Substitutions in an antibody Fv against glycine cleavage system H protein

Target, bacterial glycine cleavage system H protein: MNVPEGIKYTKEHEWCRKEEDGTVTIGITDHAQDALGDVVYVELPQVGEEYESGSELAEVESTKATAPVYSPVTGKVVAVNDQVESTPELVNRSPYDEGWLVRMEMSVPSQYSKLLTAESYRKHLEEEEEG

Starting Fv (heavy chain H: and light chain L:, each numbered sequentially; target residues are unprefixed): VH: EVQLVESGGNLVQPGGSLRLSCEVSGFTLSSYSMSWVRQAPGQGLEWLSIIYSNGYAYYAESVKDRFTISRPDSKNTLYLQMNSLRAEDTGTYFCARIQGRVRHGSGVWGQGTTVTVSS VL: DIQMTQSPSSLSASVGDRVTITCQASQDVHSYLNWYQQKPGKAPKLLIYGASTLQTGVSSKFSGSGSGTHFTLTISSLQPEDIATYYCQQLFYESKSFGGGTKVEIK

Computed backbone of the complex, before any changes:
């Protein structure tokens, strides 16, 4: 499973990348898209909505099941990926690039530094496989 | 006012075909996921099919390959095409509008149309 | 397909009684469980979604609880207008299956 360096992760299999303008881009990991199977529908929030860390930000529906996407940070939605709404398979094919879901402006920036590194996330994946 | 009105229920012989219609008013049909649910006489509810707002359709195993859900873009009507009908397809067929999130379920229902499959 | 089992299949209670209905999923559906009420000859009506969230316009006499595989619907004080069949539905798996229903009557 691909786990890029230089971005952050959650135990719920979201990734979070801080952009140069201080916003964050959020999606689901390569592990999550592989476990879900073929993504057929994505429900995204509306721009301007506010979310707390850990609350349900979006939903990804596959041929198998629904996966909630929890917000890694507290903040306000500033963009959503319209391409994923029309072409949900981008979540499978390009989870870290074209398959991004939501961009947020953080209201509690210190939350970002507390997210998992790529190394910590890989360790989390190993522990889930053993347990 | 949001309304769903089913029609097209009829008596049909086994092996026959029937197309149900669900005319909608008070909302944009393509902006919502829509579902068909049936109920045999004296029995419980059985989910049959969903069409998501992006146009993807999914079916219960009992009707997969025989039933097709559709909603042509230029109409305010959801359809259920039913082929190779069997006696066990007898029942009342409801269309339902899914709420803004699919996991929130069916918040608006029609009153149903009755299908009888009998020789 | 995921199986949804409701119990009891029917019950009779007196006006004013507290009524509890259960729904059990064969697999973990998290909190993706909805409750519907269907009165005789009528279309179903959504009562509760997400296991415990009351639908807009529904009386607070109805409440839901549970997660995972075991869920309950409670009617705090049964009244004649609550005579109906109650259905659970899971929305986690694509089959979106309903339970078999619980018919509630007044003694």
């Amino acid at each position: 499973m691909n786990v890029p360096e230089g971005i952050k992760y959650t135990k719920e299999h979201e990734w979070c990348r801080k952009e140069e303008d201080g916003t964050v881009t959020i999606g689901i990991t390569d592990h999550a898209q592989d476990a879900l199977g073929d993504v057929v529908y994505v429900e995204l929030p509306q721009v301007g909505e506010e979310y707390e860390s850990g609350s349900e930000l979006a939903e990804v529906e596959s041929t198998k099941a629904t996966a909630p996407v929890y917000s890694p940070v507290t903040g306000k939605v500033v963009a959503v990926n319209d391409q994923v709404e029309s072409t949900p398979e981008l979540v499978n094919r390009s989870p870290y690039d074209e398959g991004w879901l939501v961009r947020m402006e953080m209201s509690v920036p210190s939350q970002y530094s507390k997210l998992l590194t790529a190394e910590s996330y890989r360790k989390h994946l190993e522990e889930e496989e053993e347990g | 006012e949001v309304q769903l009105v089913e029609s097209g229920g009829n008596l049909v012989q086994p092996g026959g075909s029937l197309r149900l219609s669900c005319e909608v008013s008070g909302f944009t049909l393509s902006s919502y996921s829509m579902s068909w649910v049936r109920q045999a006489p004296g029995q419980g509810l059985e989910w049959l099919s969903i069409i998501y707002s992006n146009g993807y359709a999914y079916y219960a195993e009992s009707v997969k390959d025989r039933f097709t859900i559709s909603r042509p873009d230029s109409k305010n009507t959801l359809y259920l095409q039913m082929n190779s009908l069997r006696a066990e397809d007898t029942g009342t067929y409801f269309c339902a509008r899914i709420q803004g999130r699919v996991r929130h379920g069916s918040g608006v229902w029609g009153q149903g149309t009755t299908v009888t499959v009998s020789s | 397909d995921i199986q949804m089992t409701q119990s009891p299949s029917s019950l009779s209670a007196s006006v004013g009684d507290r009524v509890t209905i259960t729904c059990q999923a064969s697999q973990d559906v998290h909190s993706y469980l909805n409750w519907y009420q269907q009165k005789p000859g009528k279309a179903p009506k959504l009562l509760i979604y997400g296991a415990s969230t009351l639908q807009t316009g529904v009386s607070s006499k109805f409440s839901g609880s549970g997660s995972g595989t075991h869920f309950t619907l409670t009617i705090s004080s049964l009244q004649p207008e609550d005579i109906a069949t109650y259905y659970c539905q899971q929305l986690f798996y694509e089959s979106k299956s309903f339970g078999g229903g619980t018919k509630v009557e007044i003694k």

All structures and binding outcomes here came from computation, and none from experiment.

The first variant, H:asparagine 54 to phenylalanine with H:arginine 103 to histidine, was predicted to diminish binding greatly. In CDR-H2, H:Asn54 had hydrogen-bonded to the Val40 backbone and rested against Tyr41. In CDR-H3, H:Arg103 had formed salt bridges with Glu56 and Glu59. Phenylalanine cannot make that hydrogen bond and histidine is mostly uncharged, but the variant could not be placed reliably, so its contacts were unknown. The starting Fv remained the parent sequence.

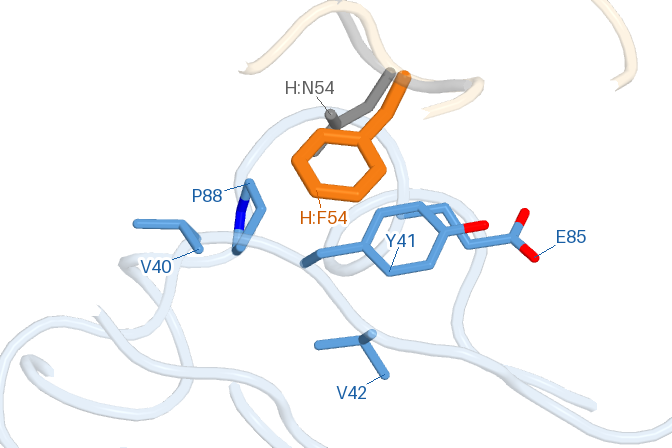
H:asparagine 54 to phenylalanine, overlaid on the parent pose near Val40 and Tyr41, with the old side chain gray, the new one orange and target residues blue. In every panel, a dashed line is a polar contact in that particular model; the text counts only contacts that most of the models share.

H:serine 33 to asparagine with H:tyrosine 58 to methionine was predicted to boost binding. The CDR-H1 residue at H:33 only grazed Tyr41 before and after. H:Met58 brushed Val40, Ser62 and Thr63, where tyrosine had made no lasting contact. Elsewhere, L:Tyr32 gained packing against Pro68, while H:Ser53 lost its hydrogen bond to Tyr41 and H:Val102 its packing against Glu43. These shifts did not clearly explain the gain. Both substitutions entered the parent sequence.

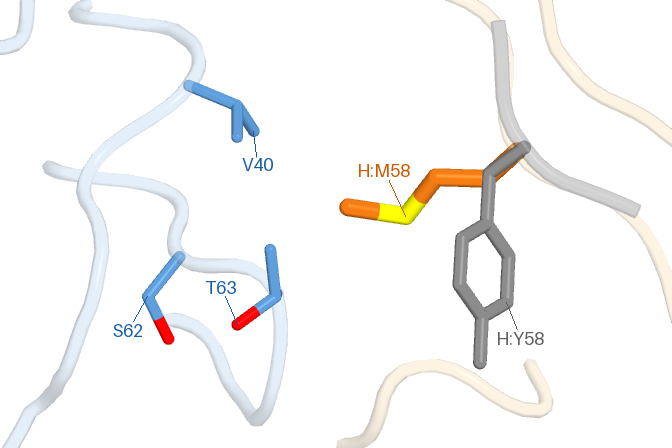
H:tyrosine 58 to methionine, beside Val40, Ser62 and Thr63.

Combining H:asparagine 54 to leucine with H:arginine 101 to histidine was predicted to diminish binding sharply, and neither was kept. H:Arg101 had lain against Glu43 and hydrogen-bonded to the Leu57 backbone. No dependable model of the complex emerged, though leucine could not replace the polar bond to Val40, and histidine may have been too short to reach Leu57.

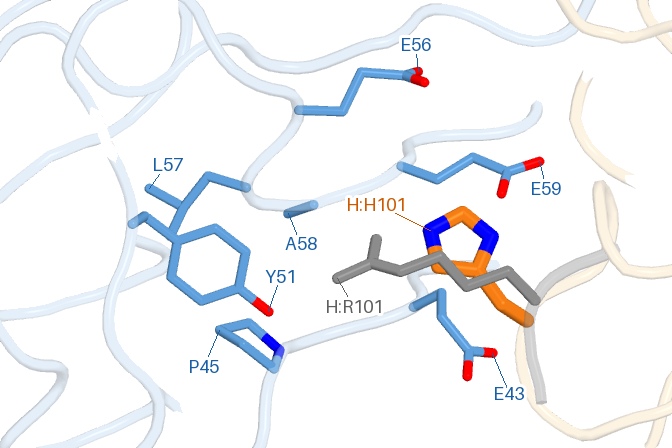
H:arginine 101 to histidine, near Glu43, Glu56, Leu57 and Glu59.

A boost in binding was predicted for H:histidine 104 to lysine with L:glutamate 94 to alanine. Neither residue at H:104 engaged the target steadily. In CDR-L3, L:Glu94 had only skimmed Thr63 and Lys64, whereas alanine packed against Lys64 and made a backbone-to-backbone hydrogen bond with it. H:Asn33 also settled against Tyr41. Removing a negative charge and adding a positive one plausibly suited this acidic surface. The pair joined the parent sequence.

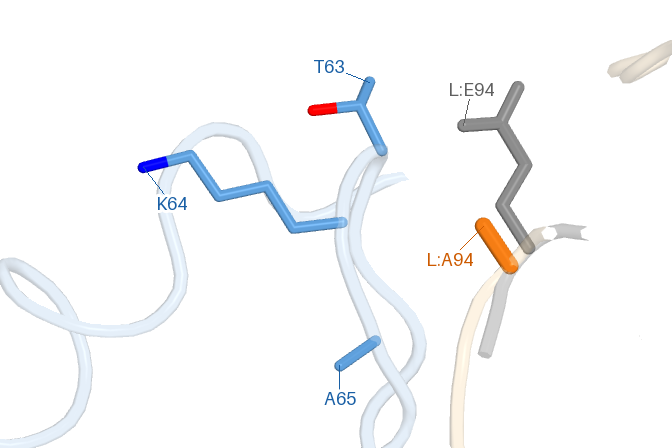
L:glutamate 94 to alanine, beside Thr63, Lys64 and Ala65.

H:serine 53 to tryptophan with H:asparagine 54 to isoleucine was predicted to diminish binding greatly. Despite its bulk, tryptophan made only glancing contact with Tyr41, as serine had, and with Glu85. Isoleucine lay against Pro88, giving up the Val40 hydrogen bond and Tyr41 packing, probably a poor exchange. The parent sequence stood.

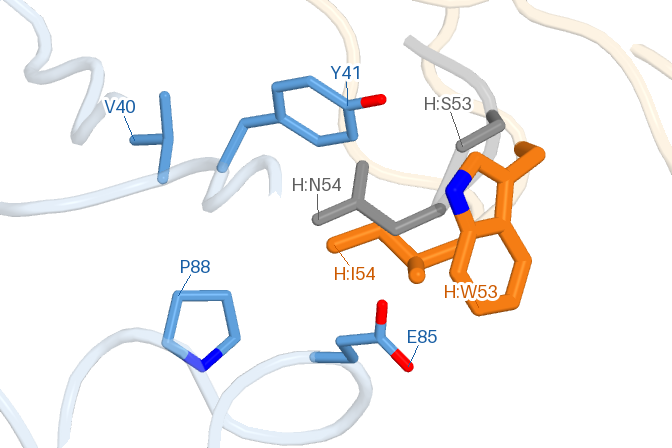
H:serine 53 to tryptophan and H:asparagine 54 to isoleucine, near Val40, Tyr41, Glu85 and Pro88.

Predicted binding was essentially unchanged by L:tyrosine 32 to threonine with L:alanine 94 to serine. The CDR-L1 tyrosine had hydrogen-bonded to Glu56 and packed against Glu59, Thr66 and Pro68; threonine kept none of this. Serine retained the Lys64 contacts and added a hydrogen bond to the Thr63 backbone. Either the effects offset each other or neither mattered much. The variant was not adopted.

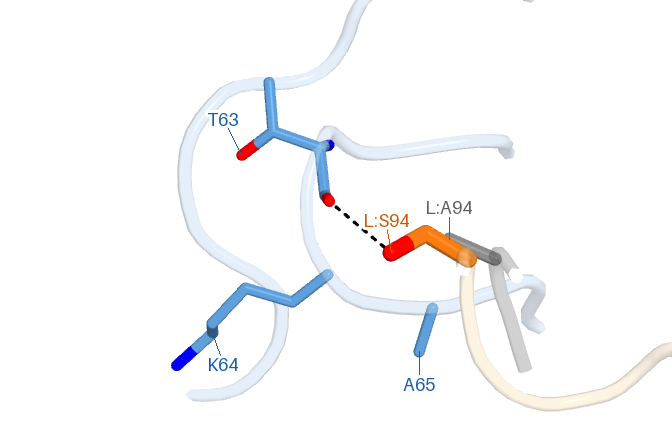
L:alanine 94 to serine, beside Thr63, Lys64 and Ala65.

At the same positions, L:tyrosine 32 to isoleucine with L:alanine 94 to aspartate was predicted to diminish binding, and was dropped. Isoleucine reached only Pro68. Aspartate kept the backbone bond to Lys64 but lost the packing, and H:Arg103 lost its salt bridge to Glu59. Restoring a negative charge near the acidic site may have contributed.

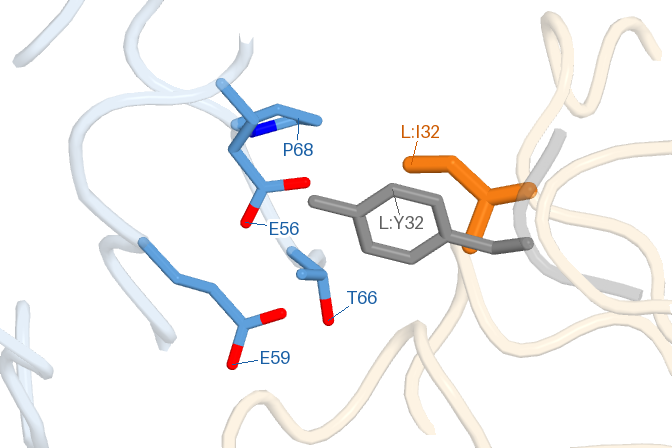
L:tyrosine 32 to isoleucine, near Glu56, Glu59, Thr66 and Pro68.

Reverting H:asparagine 33 to serine while changing H:asparagine 54 to serine was predicted to diminish binding. Both positions slipped from packing against Tyr41 to merely brushing it, and the Val40 hydrogen bond disappeared, perhaps because serine was too short. H:Ser53 regained its bond to Tyr41, apparently without compensating. Both asparagines stayed.

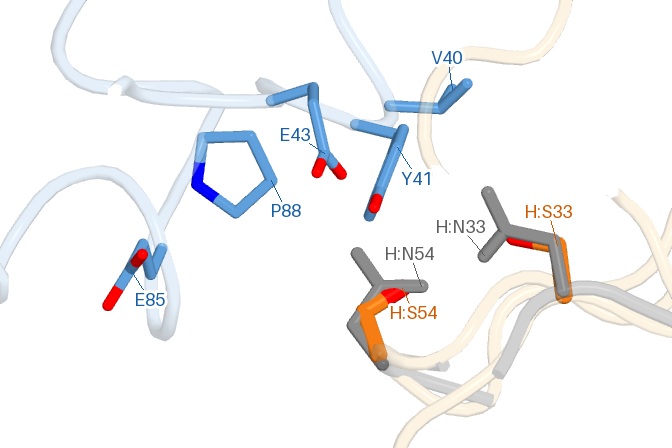
H:asparagine 33 to serine and H:asparagine 54 to serine, near Val40, Tyr41 and Glu85.

Diminished binding was predicted for H:tyrosine 56 to leucine with L:alanine 94 to tyrosine. Leucine kept the Val40 contact and added Pro68, while the new tyrosine kept the Lys64 contacts and added Thr63. However, H:Asn54 lost its Tyr41 packing and H:Arg103 its Glu59 salt bridge, suggesting that local gains disturbed the wider fit. The variant was set aside.

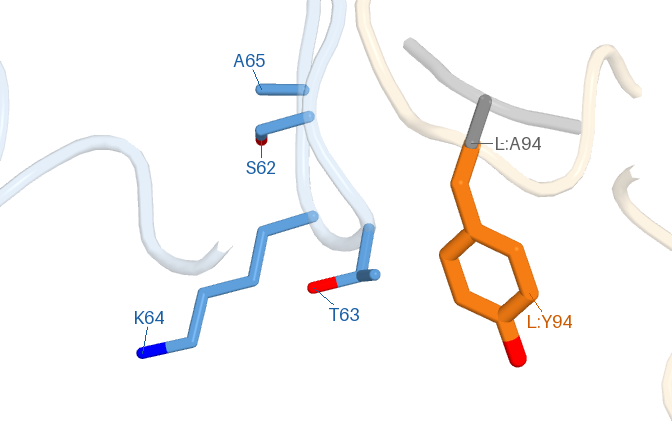
L:alanine 94 to tyrosine, beside Ser62, Thr63, Lys64 and Ala65.

In CDR-L3, L:leucine 91 to arginine with L:tyrosine 93 to proline was predicted to diminish binding. Arginine formed a salt bridge with Glu59 in place of leucine's backbone hydrogen bond to Thr66. Proline packed against Lys64 and Ala65, which tyrosine had only grazed. Meanwhile, H:Arg101 lost its packing against Glu59 and H:Val102 its backbone bond to it, so the new arginine may have competed with CDR-H3. Neither substitution was kept.

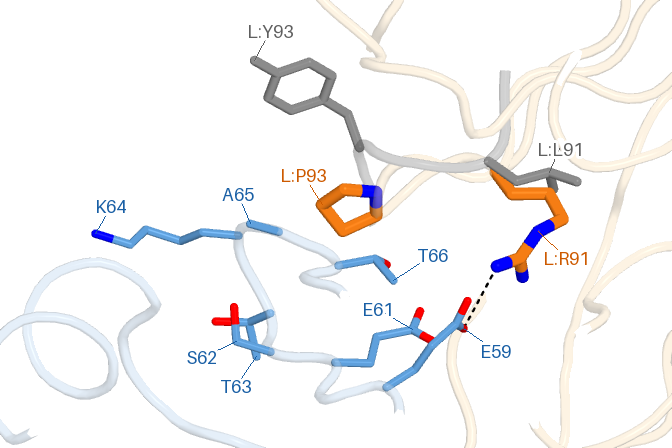
L:leucine 91 to arginine and L:tyrosine 93 to proline, near Glu59, Lys64, Ala65 and Thr66.

H:asparagine 33 to tryptophan with H:arginine 103 to lysine was predicted to diminish binding, leaving the parent sequence in place. Tryptophan kept the Tyr41 packing, added a hydrogen bond to it and reached Glu61. Lysine, though still positive, lost arginine's packing and salt bridges with Glu56 and Glu59. Arginine's longer reach and broad guanidinium group probably suited these carboxylates better.

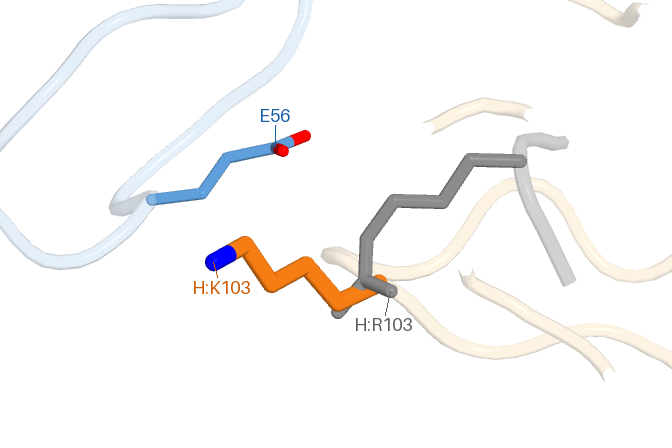
H:arginine 103 to lysine near Glu56, with the parent overlaid on the variant's pose.

Pairing H:asparagine 33 to serine with H:asparagine 54 to threonine was predicted to diminish binding greatly, and the pair was discarded. Serine made no lasting contact, and threonine packed against Tyr41 without bonding to Val40. This variant differed from the double-serine one only at H:54, so threonine's branched shape seemed an additional burden.

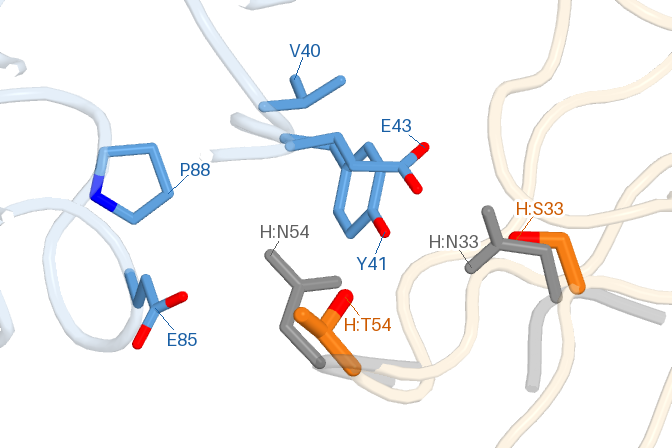
H:asparagine 33 to serine and H:asparagine 54 to threonine, near Val40 and Tyr41.

Binding was predicted to diminish steeply with H:tyrosine 52 to alanine and H:tyrosine 56 to phenylalanine. Alanine still touched Tyr41 but lost the packing and hydrogen bond to Glu61. H:Asn33 also stopped packing against Tyr41, and H:Val102 against Glu61. Since phenylalanine preserved the Val40 contact, the missing ring and hydroxyl at H:52 were the likelier cause, though this was not isolated. Both tyrosines stayed.

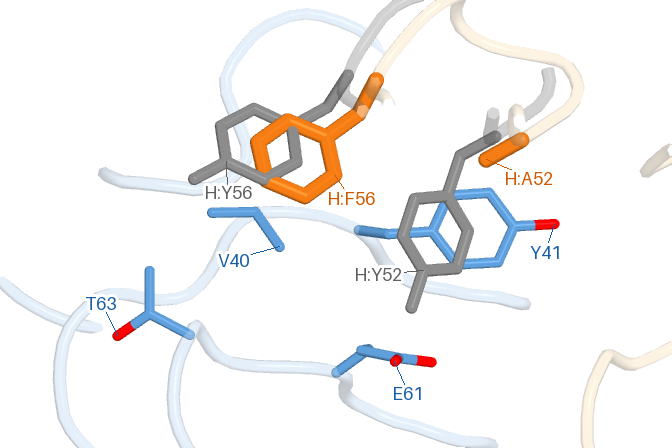
H:tyrosine 52 to alanine and H:tyrosine 56 to phenylalanine, near Val40, Tyr41 and Glu61.

H:tyrosine 52 to aspartate with H:asparagine 54 to isoleucine was predicted to diminish binding greatly and was not carried forward. Its placement was too uncertain to assign contacts. Aspartate may have repelled Glu61, the tyrosine's former partner, while isoleucine lacked the amide that had bonded to Val40.

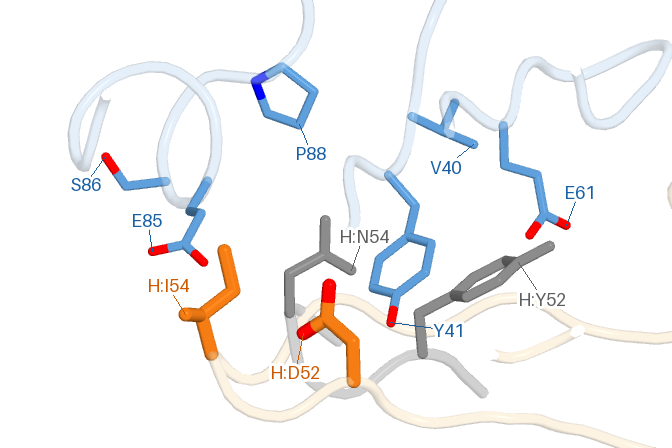
H:tyrosine 52 to aspartate and H:asparagine 54 to isoleucine, near Val40, Tyr41 and Glu61.

In CDR-H3, H:glycine 100 to arginine with H:arginine 101 to methionine was predicted to boost binding. Glycine had scarcely reached Glu43, whereas H:Arg100 formed a salt bridge with Glu49. Methionine preserved the packing against Glu43, Ala58 and Glu59 but gave up a Glu56 salt bridge and the Leu57 hydrogen bond. A long uncharged side chain apparently sufficed at H:101 once the charge moved next door. This variant became the parent sequence.

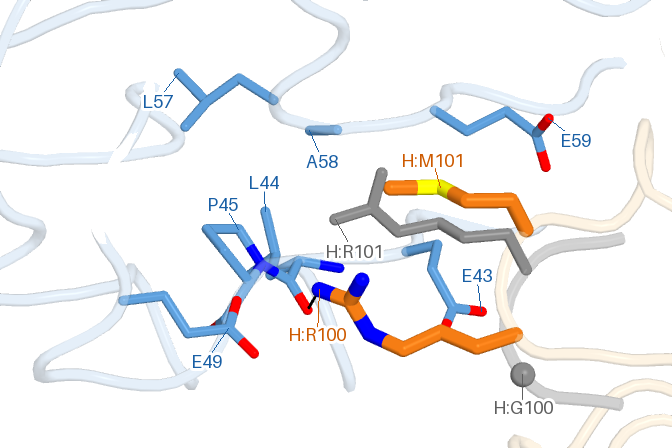
H:glycine 100 to arginine and H:arginine 101 to methionine, near Glu43, Glu49, Ala58 and Glu59.

L:tyrosine 32 to lysine with L:phenylalanine 92 to valine was predicted to diminish binding. Lysine formed salt bridges with Glu56 and Glu59 and kept the Pro68 contact, but lost Thr66. Valine retained the backbone bond to Thr66 without packing against Ala65, and H:Val102 came away from Glu61. The new charge pairs seemingly did not repay the lost packing, and the parent sequence stood.

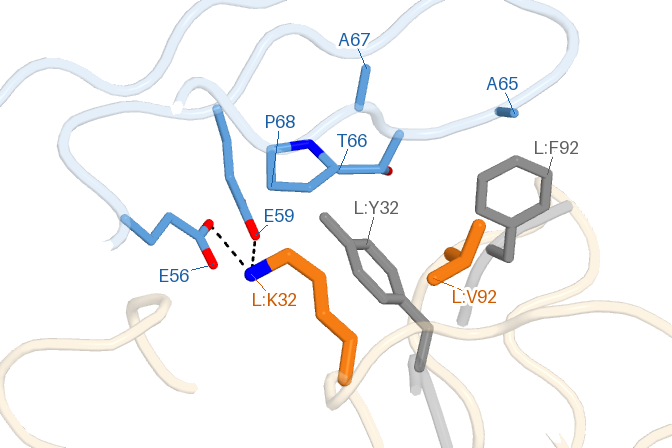
L:tyrosine 32 to lysine and L:phenylalanine 92 to valine, near Glu56, Glu59, Ala65, Thr66 and Pro68.

The best design carried H:Asn33, H:Met58, H:Arg100, H:Met101, H:Lys104 and L:Ala94, which together were predicted to boost binding greatly over the start.

Its sequence: VH: EVQLVESGGNLVQPGGSLRLSCEVSGFTLSSYNMSWVRQAPGQGLEWLSIIYSNGYAMYAESVKDRFTISRPDSKNTLYLQMNSLRAEDTGTYFCARIQRMVRKGSGVWGQGTTVTVSS VL: DIQMTQSPSSLSASVGDRVTITCQASQDVHSYLNWYQQKPGKAPKLLIYGASTLQTGVSSKFSGSGSGTHFTLTISSLQPEDIATYYCQQLFYASKSFGGGTKVEIK

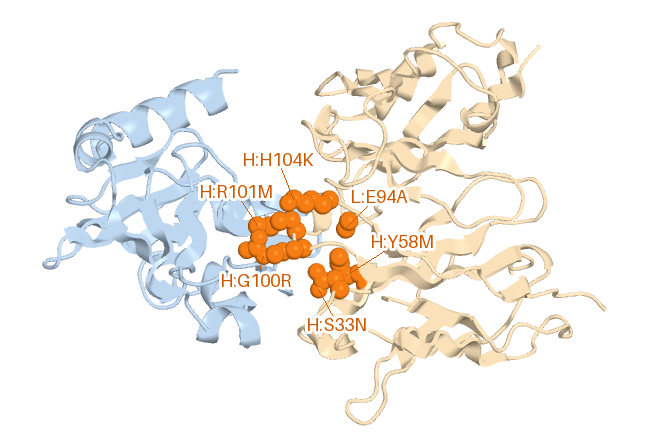
The final complex, with the target pale blue, the binder pale orange and side chains differing from the start as orange spheres.

Because substitutions came in pairs, most preferences at single positions remained inferences. Around Val40, Tyr41 and Glu61, the predictions favored a hydrogen-bonding aromatic at H:52 and asparagine at H:54, supported by packing from H:Asn33 and H:Tyr56. In CDR-H3, they favored arginines at H:100 and H:103 facing Glu49 and Glu56, a long packing side chain at H:101, and the H:Val102 backbone bonded to Glu59. On the light chain, they favored backbone bonds to Lys64 and Thr66, phenylalanine at L:92 against Ala65, and a small neutral residue at L:94, with the unvaried L:Lys96 paired to Glu61. They disfavored variants that replaced H:Tyr52, H:Asn54 or H:Arg103, put acid or bulk at L:94, or added salt bridges to Glu59 at the expense of existing contacts.